# Fitting a minibinder to a 4-nitrophenylphosphatase

The site on this 4-nitrophenylphosphatase from Dikarya posed a mixed chemical problem. Its aspartates are costly to strip of water, while the neighbouring loops and strands expose backbone, proline rings and a tyrosine. A 64-residue minibinder had to accommodate both kinds of surface.

Target sequence: MTRQAAPQKVTSKEEALQLLEEFDHFLFDCDGVIWLGPDKIPGASEFVELLKEKKKTYAFVTNNSSVSRDTYKKKFEKLGFPDVTKDIIFPSCYAAALILKRDLKIPEGSKVWVLGDEGIEHELKEAGYVPLGGNDEALDEEWDPAHRLLKVDEDVKAVVIGSTKKLNYLRVATTLQYLLHKNRSIPFIGTNIDKTYPGPFGTTLPAGGSFVNYMSFTSSRDFIDVGKPSPLLLDNIIESCLFDRKKTLMFGDTLYTDVKFGNDGKLGGDAGGSLLVLSGGTSQEELDLLDKKDESLVPLYYVESVGRLLELLRN

Starting binder: MRLSAEELYEMFRNYFSPEEFTPALDAALRRMLRDGDEAGARRALYRLARRQGVYLDDLEYQES

This is the structural model for those sequences.
């Protein structure tokens, strides 16, 4: 019970150097940590460059389900991050493919039914699966209770559901057949749990979590949520990157997903392995009001930003 | 297509509740927009989006 002292603010070069000595592996949430919207957090790419120069390893994780690793790689390149390859980027759509392969043992070449968009289809193909459904134009056809796609393909081994702009009765009906298939026994994966997101002109638009929960309701099945703070996701990141869990530090800007992700995943051993930045969704005031009795939400360290860490190290 | 700070402001003002998009935040954003501080306004709006777990992927990643 040595965990859960008050979070330590990193304020000196000595403290920043000690952090680098304690950890070998650096896992970053993206939004609010290394960028905010389209814009890099000042100093973020330079901090990652410093980690590379010091022979540290790093990876990136996000609950964004719509964006493939190929698209993220372009953003990393545009924003000046060094040597970011697809194998160290873990969006929710890629997390789904990893969990299918490693935790659920779904063989390569297996068919996977998709209610979702291009990011999900792309990552499933990259993992060696055959995505069906998704943006298939046959599913854009008018509803017909005798439609040929209502007959399940017996070779489908899993269902993955996430964000899509192509939602219609035929897609819902065909997806339901797979969720009920084999007495509800094939895996049901959700890549997004959000209800809504804002659109232009004052609109509120449904997010992928609305579709996942709609299908959960209609099928009477729970789904596997593959995003942070899922321990399955963290286990797969550790395995893919060959990280030592006790030497891994999680950088996040939220308590309920990022800090909890690192804490529940037992990063950093008994002392903990979560660091909160104040450059994103959590303010100093919110951190000051944190009920520290919920140990899963208490970061080991906090700092204004990754850029502030860089400044301390260069003094 | 990158949204302007005014476009983001209008979207978020209509989307978030007054508990999230507070009168104080609204006043600060109006000041930033009036003063031409586009970068400051954008940062404040994206911090709010991040605090509330909102992603704008459809609007931020649709460019070629």

All structures and effects on binding were computed, not measured. Each candidate was made from the running best and compared with it. Mutated residues belong to the binder, and their contact partners to the target.

## N14Q/Y46Q/R47L

In the starting binder, Asn14 rested on Gly202, Tyr46 covered Leu36, Gly37 and Pro38, and Arg47 hydrogen-bonded to the backbone of Leu278, Ser279 and Gly280. The candidate was predicted to bind worse and was dropped. It had no reliable placement on the target. Leucine cannot supply arginine's hydrogen bonds and glutamine lacks tyrosine's flat face, so either loss might have mattered.

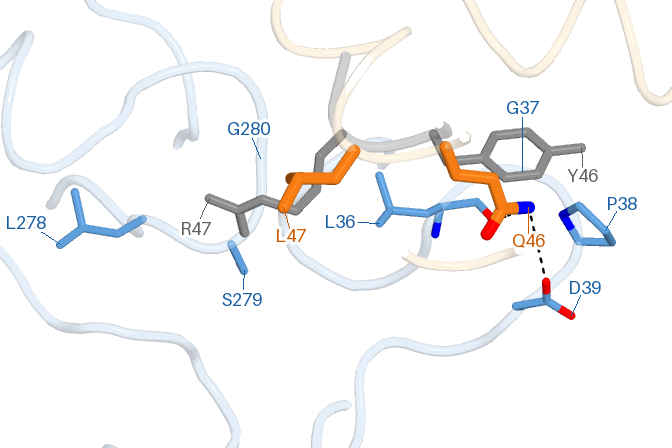
R47L and Y46Q near target Leu36 to Asp39 and Leu278 to Gly280, with old side chains gray, new ones orange and target residues blue. Throughout, dashed lines are the polar contacts of just the one model drawn; the text goes by what most predictions agree on, which may be fewer bonds.

## L56H

Leu56, in the binder's fourth helix, lay against Pro198. With histidine there, predicted affinity rose, and this became the running best. His56 met Tyr197 instead, while binder Tyr55 and Asp57 gained hydrogen bonds to Asn64 and Ser66. A polar ring may have suited this partly polar surface and let the helix settle differently.

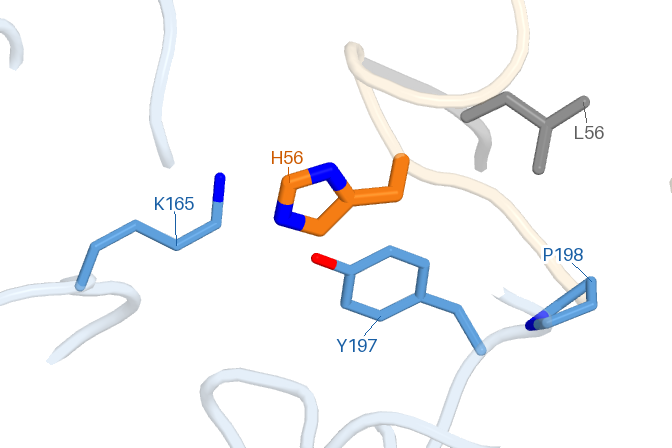
L56H with target Lys165, Tyr197 and Pro198.

## L3F/D57S/D58F

Leu3 had no lasting contact, Asp57 hydrogen-bonded to Ser66 and touched Val67, and Asp58 paired with Lys165 and hydrogen-bonded to Tyr197. The candidate came out ahead in the prediction, and all three mutations were kept. The binder shifted, placing Phe3 on Pro200, Ser57 within hydrogen-bonding reach of Asp194, and Phe58 against Tyr197 and Pro198. Aromatic rings pack well on proline, and shedding carboxylates may have helped near an acidic site, but the contributions could not be separated.

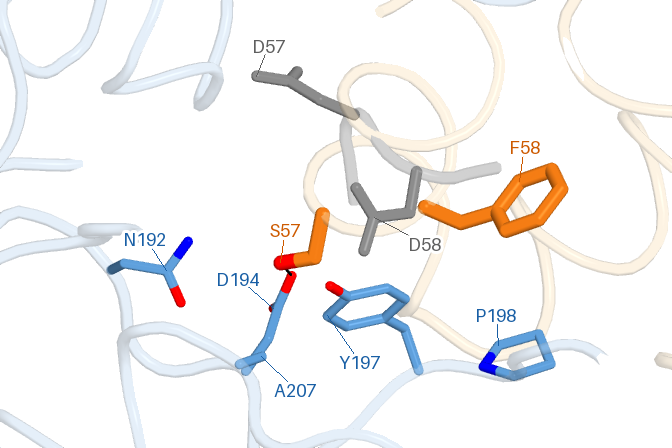
D57S and D58F near target Asp194, Tyr197 and Pro198, with the old binder laid onto the new pose.

## R50N/Y61I

Arg50, on the third helix, formed salt bridges with Asp29, Asp253 and Asp258 and bonded to the Asp31 backbone. Tyr61 touched Tyr197, Pro200 and Leu205. Predicted affinity fell, and the pair was discarded. Asn50 offered only a hydrogen bond to Asp253, and Ile61 reached only Tyr197. Leaving the aspartates without the binder's positive charge was a plausible cause.

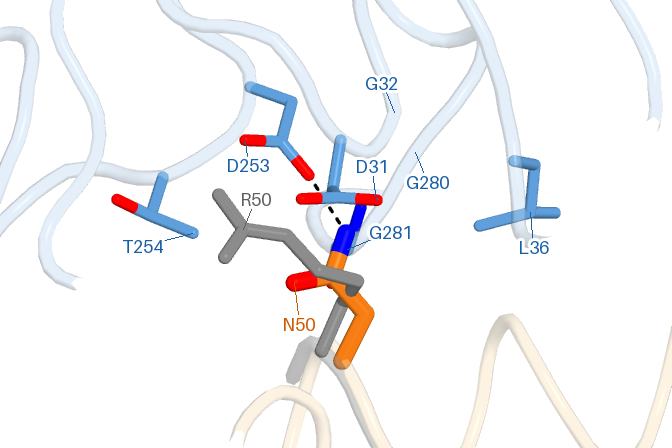
R50N with target Asp31, Asp253 and Gly281.

## R50A/Y55Q

These mutations replaced Arg50, among the aspartates, and Tyr55, which lay on Leu36 and hydrogen-bonded to Asp31 and the Gly37 backbone. The candidate was predicted to bind far worse and went no further. No dependable pose emerged, perhaps because a charge and an aromatic ring had vanished from adjoining parts of the site.

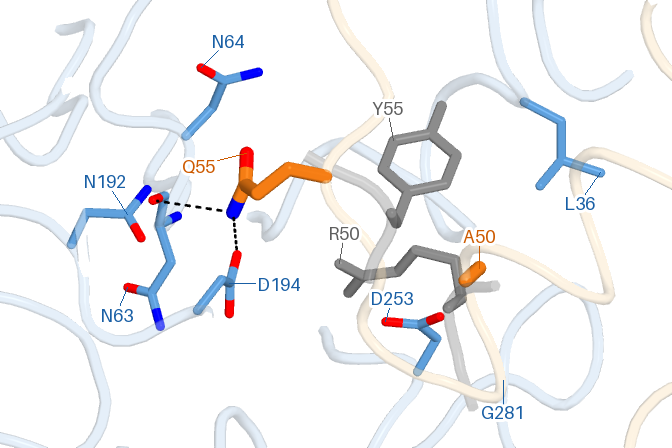
R50A and Y55Q near target Leu36, Asn64 and Asp253.

## F12Y/Y15L

On the first helix, Phe12 touched Pro198, while Tyr15 hydrogen-bonded to Thr196 and nestled against Tyr197, Pro198 and Thr204. This pair came out far behind in the prediction and was rejected. The binder could not be placed with confidence. Leucine has neither the ring nor the hydroxyl of Tyr15, though the added hydroxyl at position 12 may also have interfered.

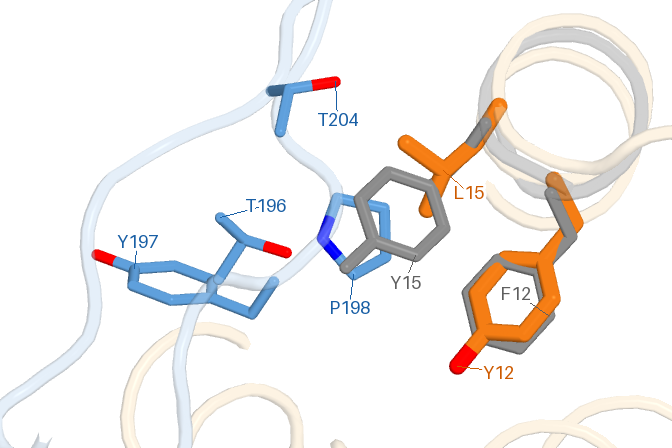
Y15L and F12Y beside target Thr196, Tyr197, Pro198 and Thr204.

## Y61L

Tyr61 spanned Tyr197, Pro200 and Leu205. The leucine candidate was predicted to bind better and took over as the running best. Leu61 retained only the Tyr197 contact, so the contacts did not explain the gain. Leucine's preference for helices may have contributed.

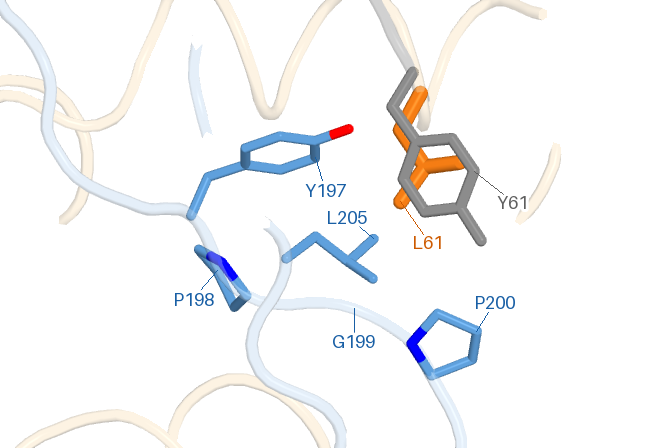
Y61L with target Tyr197, Pro200 and Leu205.

## F12L

Phe12 sat against Pro198. Changing it to leucine lowered predicted affinity, so phenylalanine stayed. Leu12 still touched the proline, but binder Phe58 lost contact with Tyr197. The larger, flatter side chain probably supported the packing around this strand better.

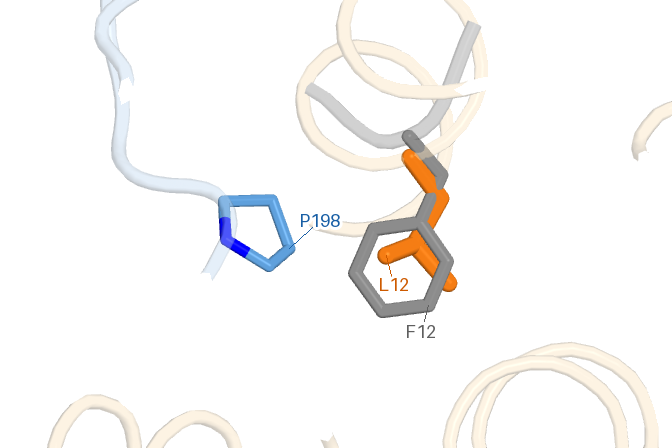
F12L against target Pro198.

## M11Y/R43T/R50H

Met11 lay over Gly199 and Pro200, Arg43 grazed Leu36, and Arg50 engaged the aspartate cluster. Predicted affinity fell sharply, and none of these mutations was kept. The model found no convincing arrangement. Histidine, short and mostly neutral, was probably a poor substitute for arginine, although the other changes could have shared the blame.

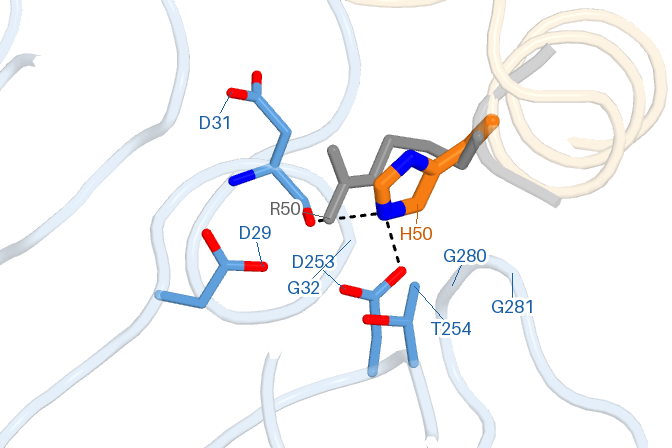
R50H near target Asp29, Asp31 and Asp253.

## F3W

Phe3, near the binder's amino terminus, rested on Pro200. Tryptophan came out behind in the prediction and was not adopted. It touched the same proline, so its extra bulk found no new partner, and the contacts gave no clear reason for the decline.

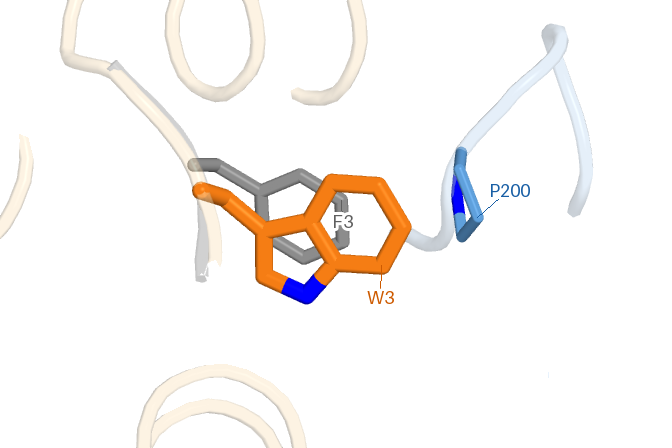
F3W against target Pro200.

## R50N/R51K

Beside the aspartate-bound Arg50, Arg51 lay on Gly281 and formed a salt bridge with Glu286. The candidate was predicted to bind much worse, leaving the running best unchanged. Lys51 preserved both partners, whereas Asn50 hydrogen-bonded to Asp253 and the Asp31 backbone but made no salt bridges. That pointed to lost charge at position 50, without clearing Lys51.

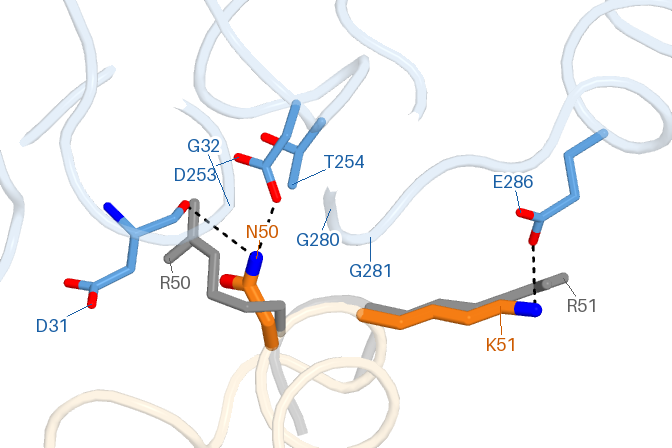
R50N and R51K with target Asp31, Asp253, Gly281 and Glu286.

## Y46R/H56F

Tyr46 covered Leu36 and Gly37, and His56 by now sat against Asn63 and Asn64. A large drop in predicted affinity ruled this pair out. Yet Arg46 touched Leu36 and Pro38 and paired with Asp39, while Phe56 added a contact with Asp31. A nonpolar ring among polar groups, or the loss of tyrosine's packing, may have outweighed the new contacts.

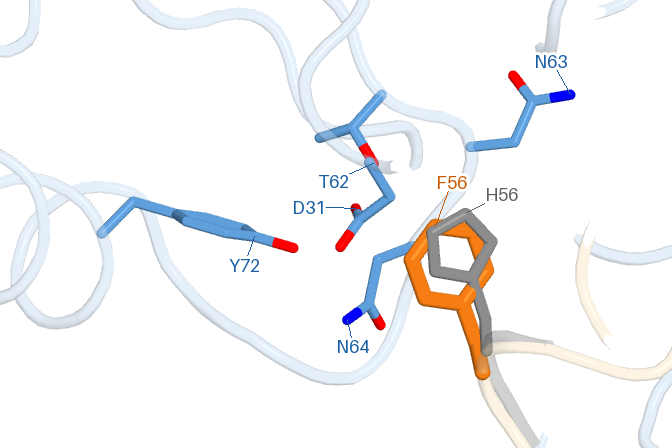
H56F with target Asp31, Asn63 and Asn64.

## R43F/R51N/Y55K

Arg43 only brushed Leu36, Arg51 paired with Glu286, and Tyr55 engaged Asp31, Leu36 and Gly37. The candidate finished well behind in the prediction and was set aside. Phe43 settled on Leu36, Asn51 traded the salt bridge for hydrogen bonds, and Lys55 scarcely reached Asp194. Binder Arg50 also lost its bridge to Asp258. Vacating the tyrosine's niche was a likely cost, and an extra positive charge did not appear to replace it.

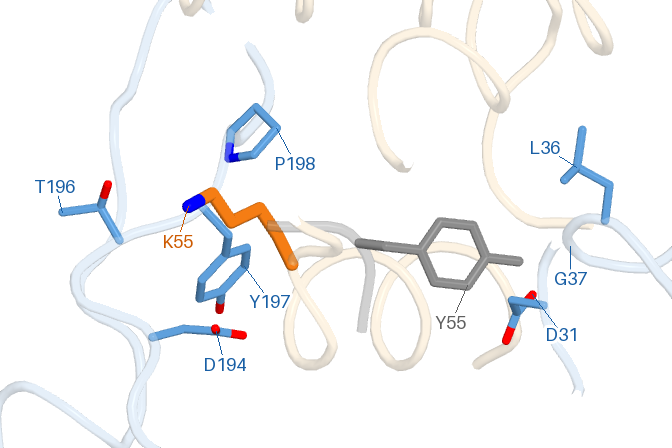
Y55K near target Asp31, Leu36, Gly37 and Asp194.

## V54D/H56A/L59T

Val54 sat against Tyr197 and Pro198, His56 against Asn63 and Asn64, and Leu59 skimmed Asp31 and Gly37. The candidate was predicted to bind worse and was not retained. Asp54 lay close to Asp194, Ala56 touched only Asn64, and Thr59 had no persistent partner. Binder Tyr55 also lost its hydrogen bond to Asp31. Repulsion between the carboxylates and thinner packing could both have contributed.

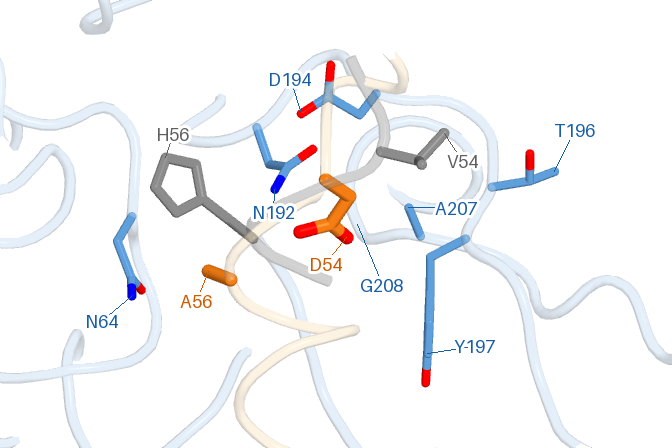
V54D and H56A near target Asn64, Asp194 and Tyr197.

## Y15L/L59R

Tyr15 was hydrogen-bonded to Thr196 and packed along that strand, while Leu59 made only glancing contact with Asp31 and Gly37. Predicted affinity dropped steeply, and the running best stood. No trustworthy pose was found. Y15L had now fared badly with different companions, which cast suspicion on the loss of the tyrosine.

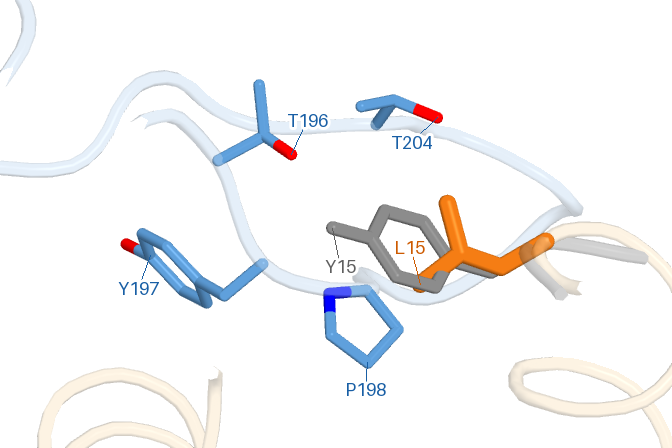
Y15L beside target Thr196, Tyr197, Pro198 and Thr204.

## Y15Q/Y55W

This candidate replaced Tyr15, at Thr196, and Tyr55, at Asp31 and Leu36. It came out far behind in the prediction and was abandoned, again without a credible pose. Glutamine kept polarity without a ring, and tryptophan kept a ring without the hydroxyl. One or both positions may have needed tyrosine's particular combination.

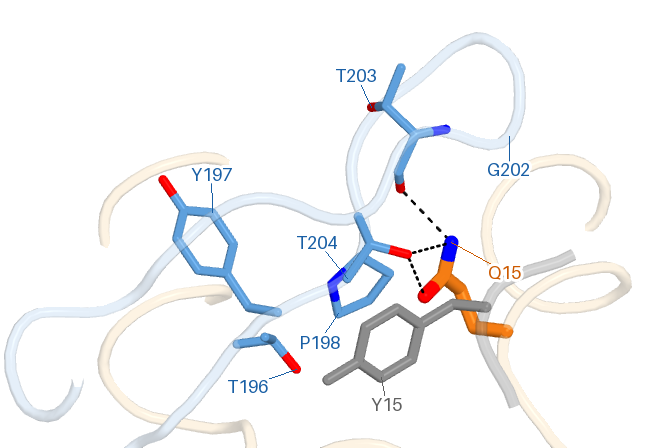
Y15Q near target Thr196, Tyr197, Pro198 and Thr204.

## R50K/L59M

Arg50 bridged Asp29, Asp253 and Asp258 but also lay near the positive Lys228, and Leu59 lightly touched Asp31 and Gly37. Predicted affinity rose, and both mutations were carried forward. Lys50 kept the bridges to Asp29 and Asp253 and the bond to the Asp31 backbone, but no longer approached Asp258 or Lys228. Met59 just brushed Gly37. Lysine may have retained the useful charge with less repulsion, though its effect was not isolated.

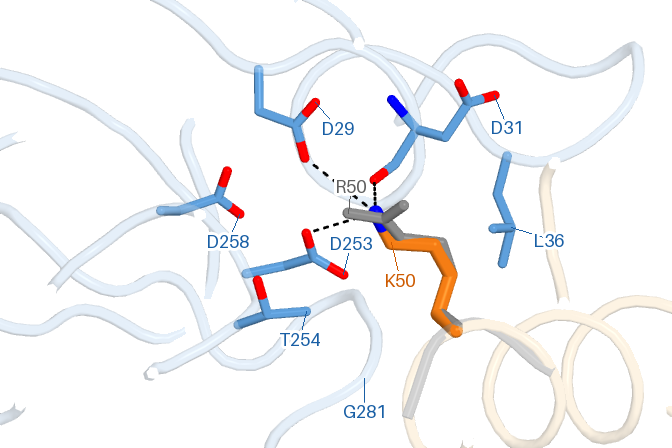
R50K with target Asp29, Asp31, Asp253 and Asp258.

## What the predictions favored

That last candidate was the best overall, carrying L3F/R50K/L56H/D57S/D58F/L59M/Y61L. It had a confidently modelled interface and was predicted to bind far better than the starting binder.

Final binder: MRFSAEELYEMFRNYFSPEEFTPALDAALRRMLRDGDEAGARRALYRLAKRQGVYHSFMELQES

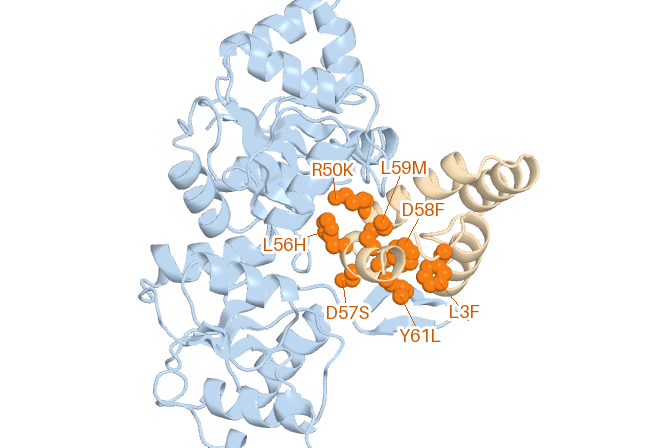
The final complex, with the target pale blue, the binder pale orange and side chains that differ from the start as orange spheres.

The predictions favored a long, positive side chain at binder position 50, facing target Asp29 and Asp253. Binder Arg47 and Arg51 flanked it, meeting the backbone around Gly280 and the carboxylate of Glu286. Tyrosine was favored at position 15, against Thr196, and at 55, against Asp31 and Leu36, although these were only ever changed alongside other residues.

The target's stretch from Tyr197 to Pro200 suited nonpolar packing, with phenylalanine at binder positions 3, 12 and 58, valine at 54 and leucine at 61. Its polar patches suited histidine at 56, near Asn63 and Asn64, and serine at 57, near Asp194. The predictions argued against a neutral residue at 50, an acid beside Asp194, leucine at 12, tryptophan at 3, and giving up the tyrosines at 15, 46 or 55.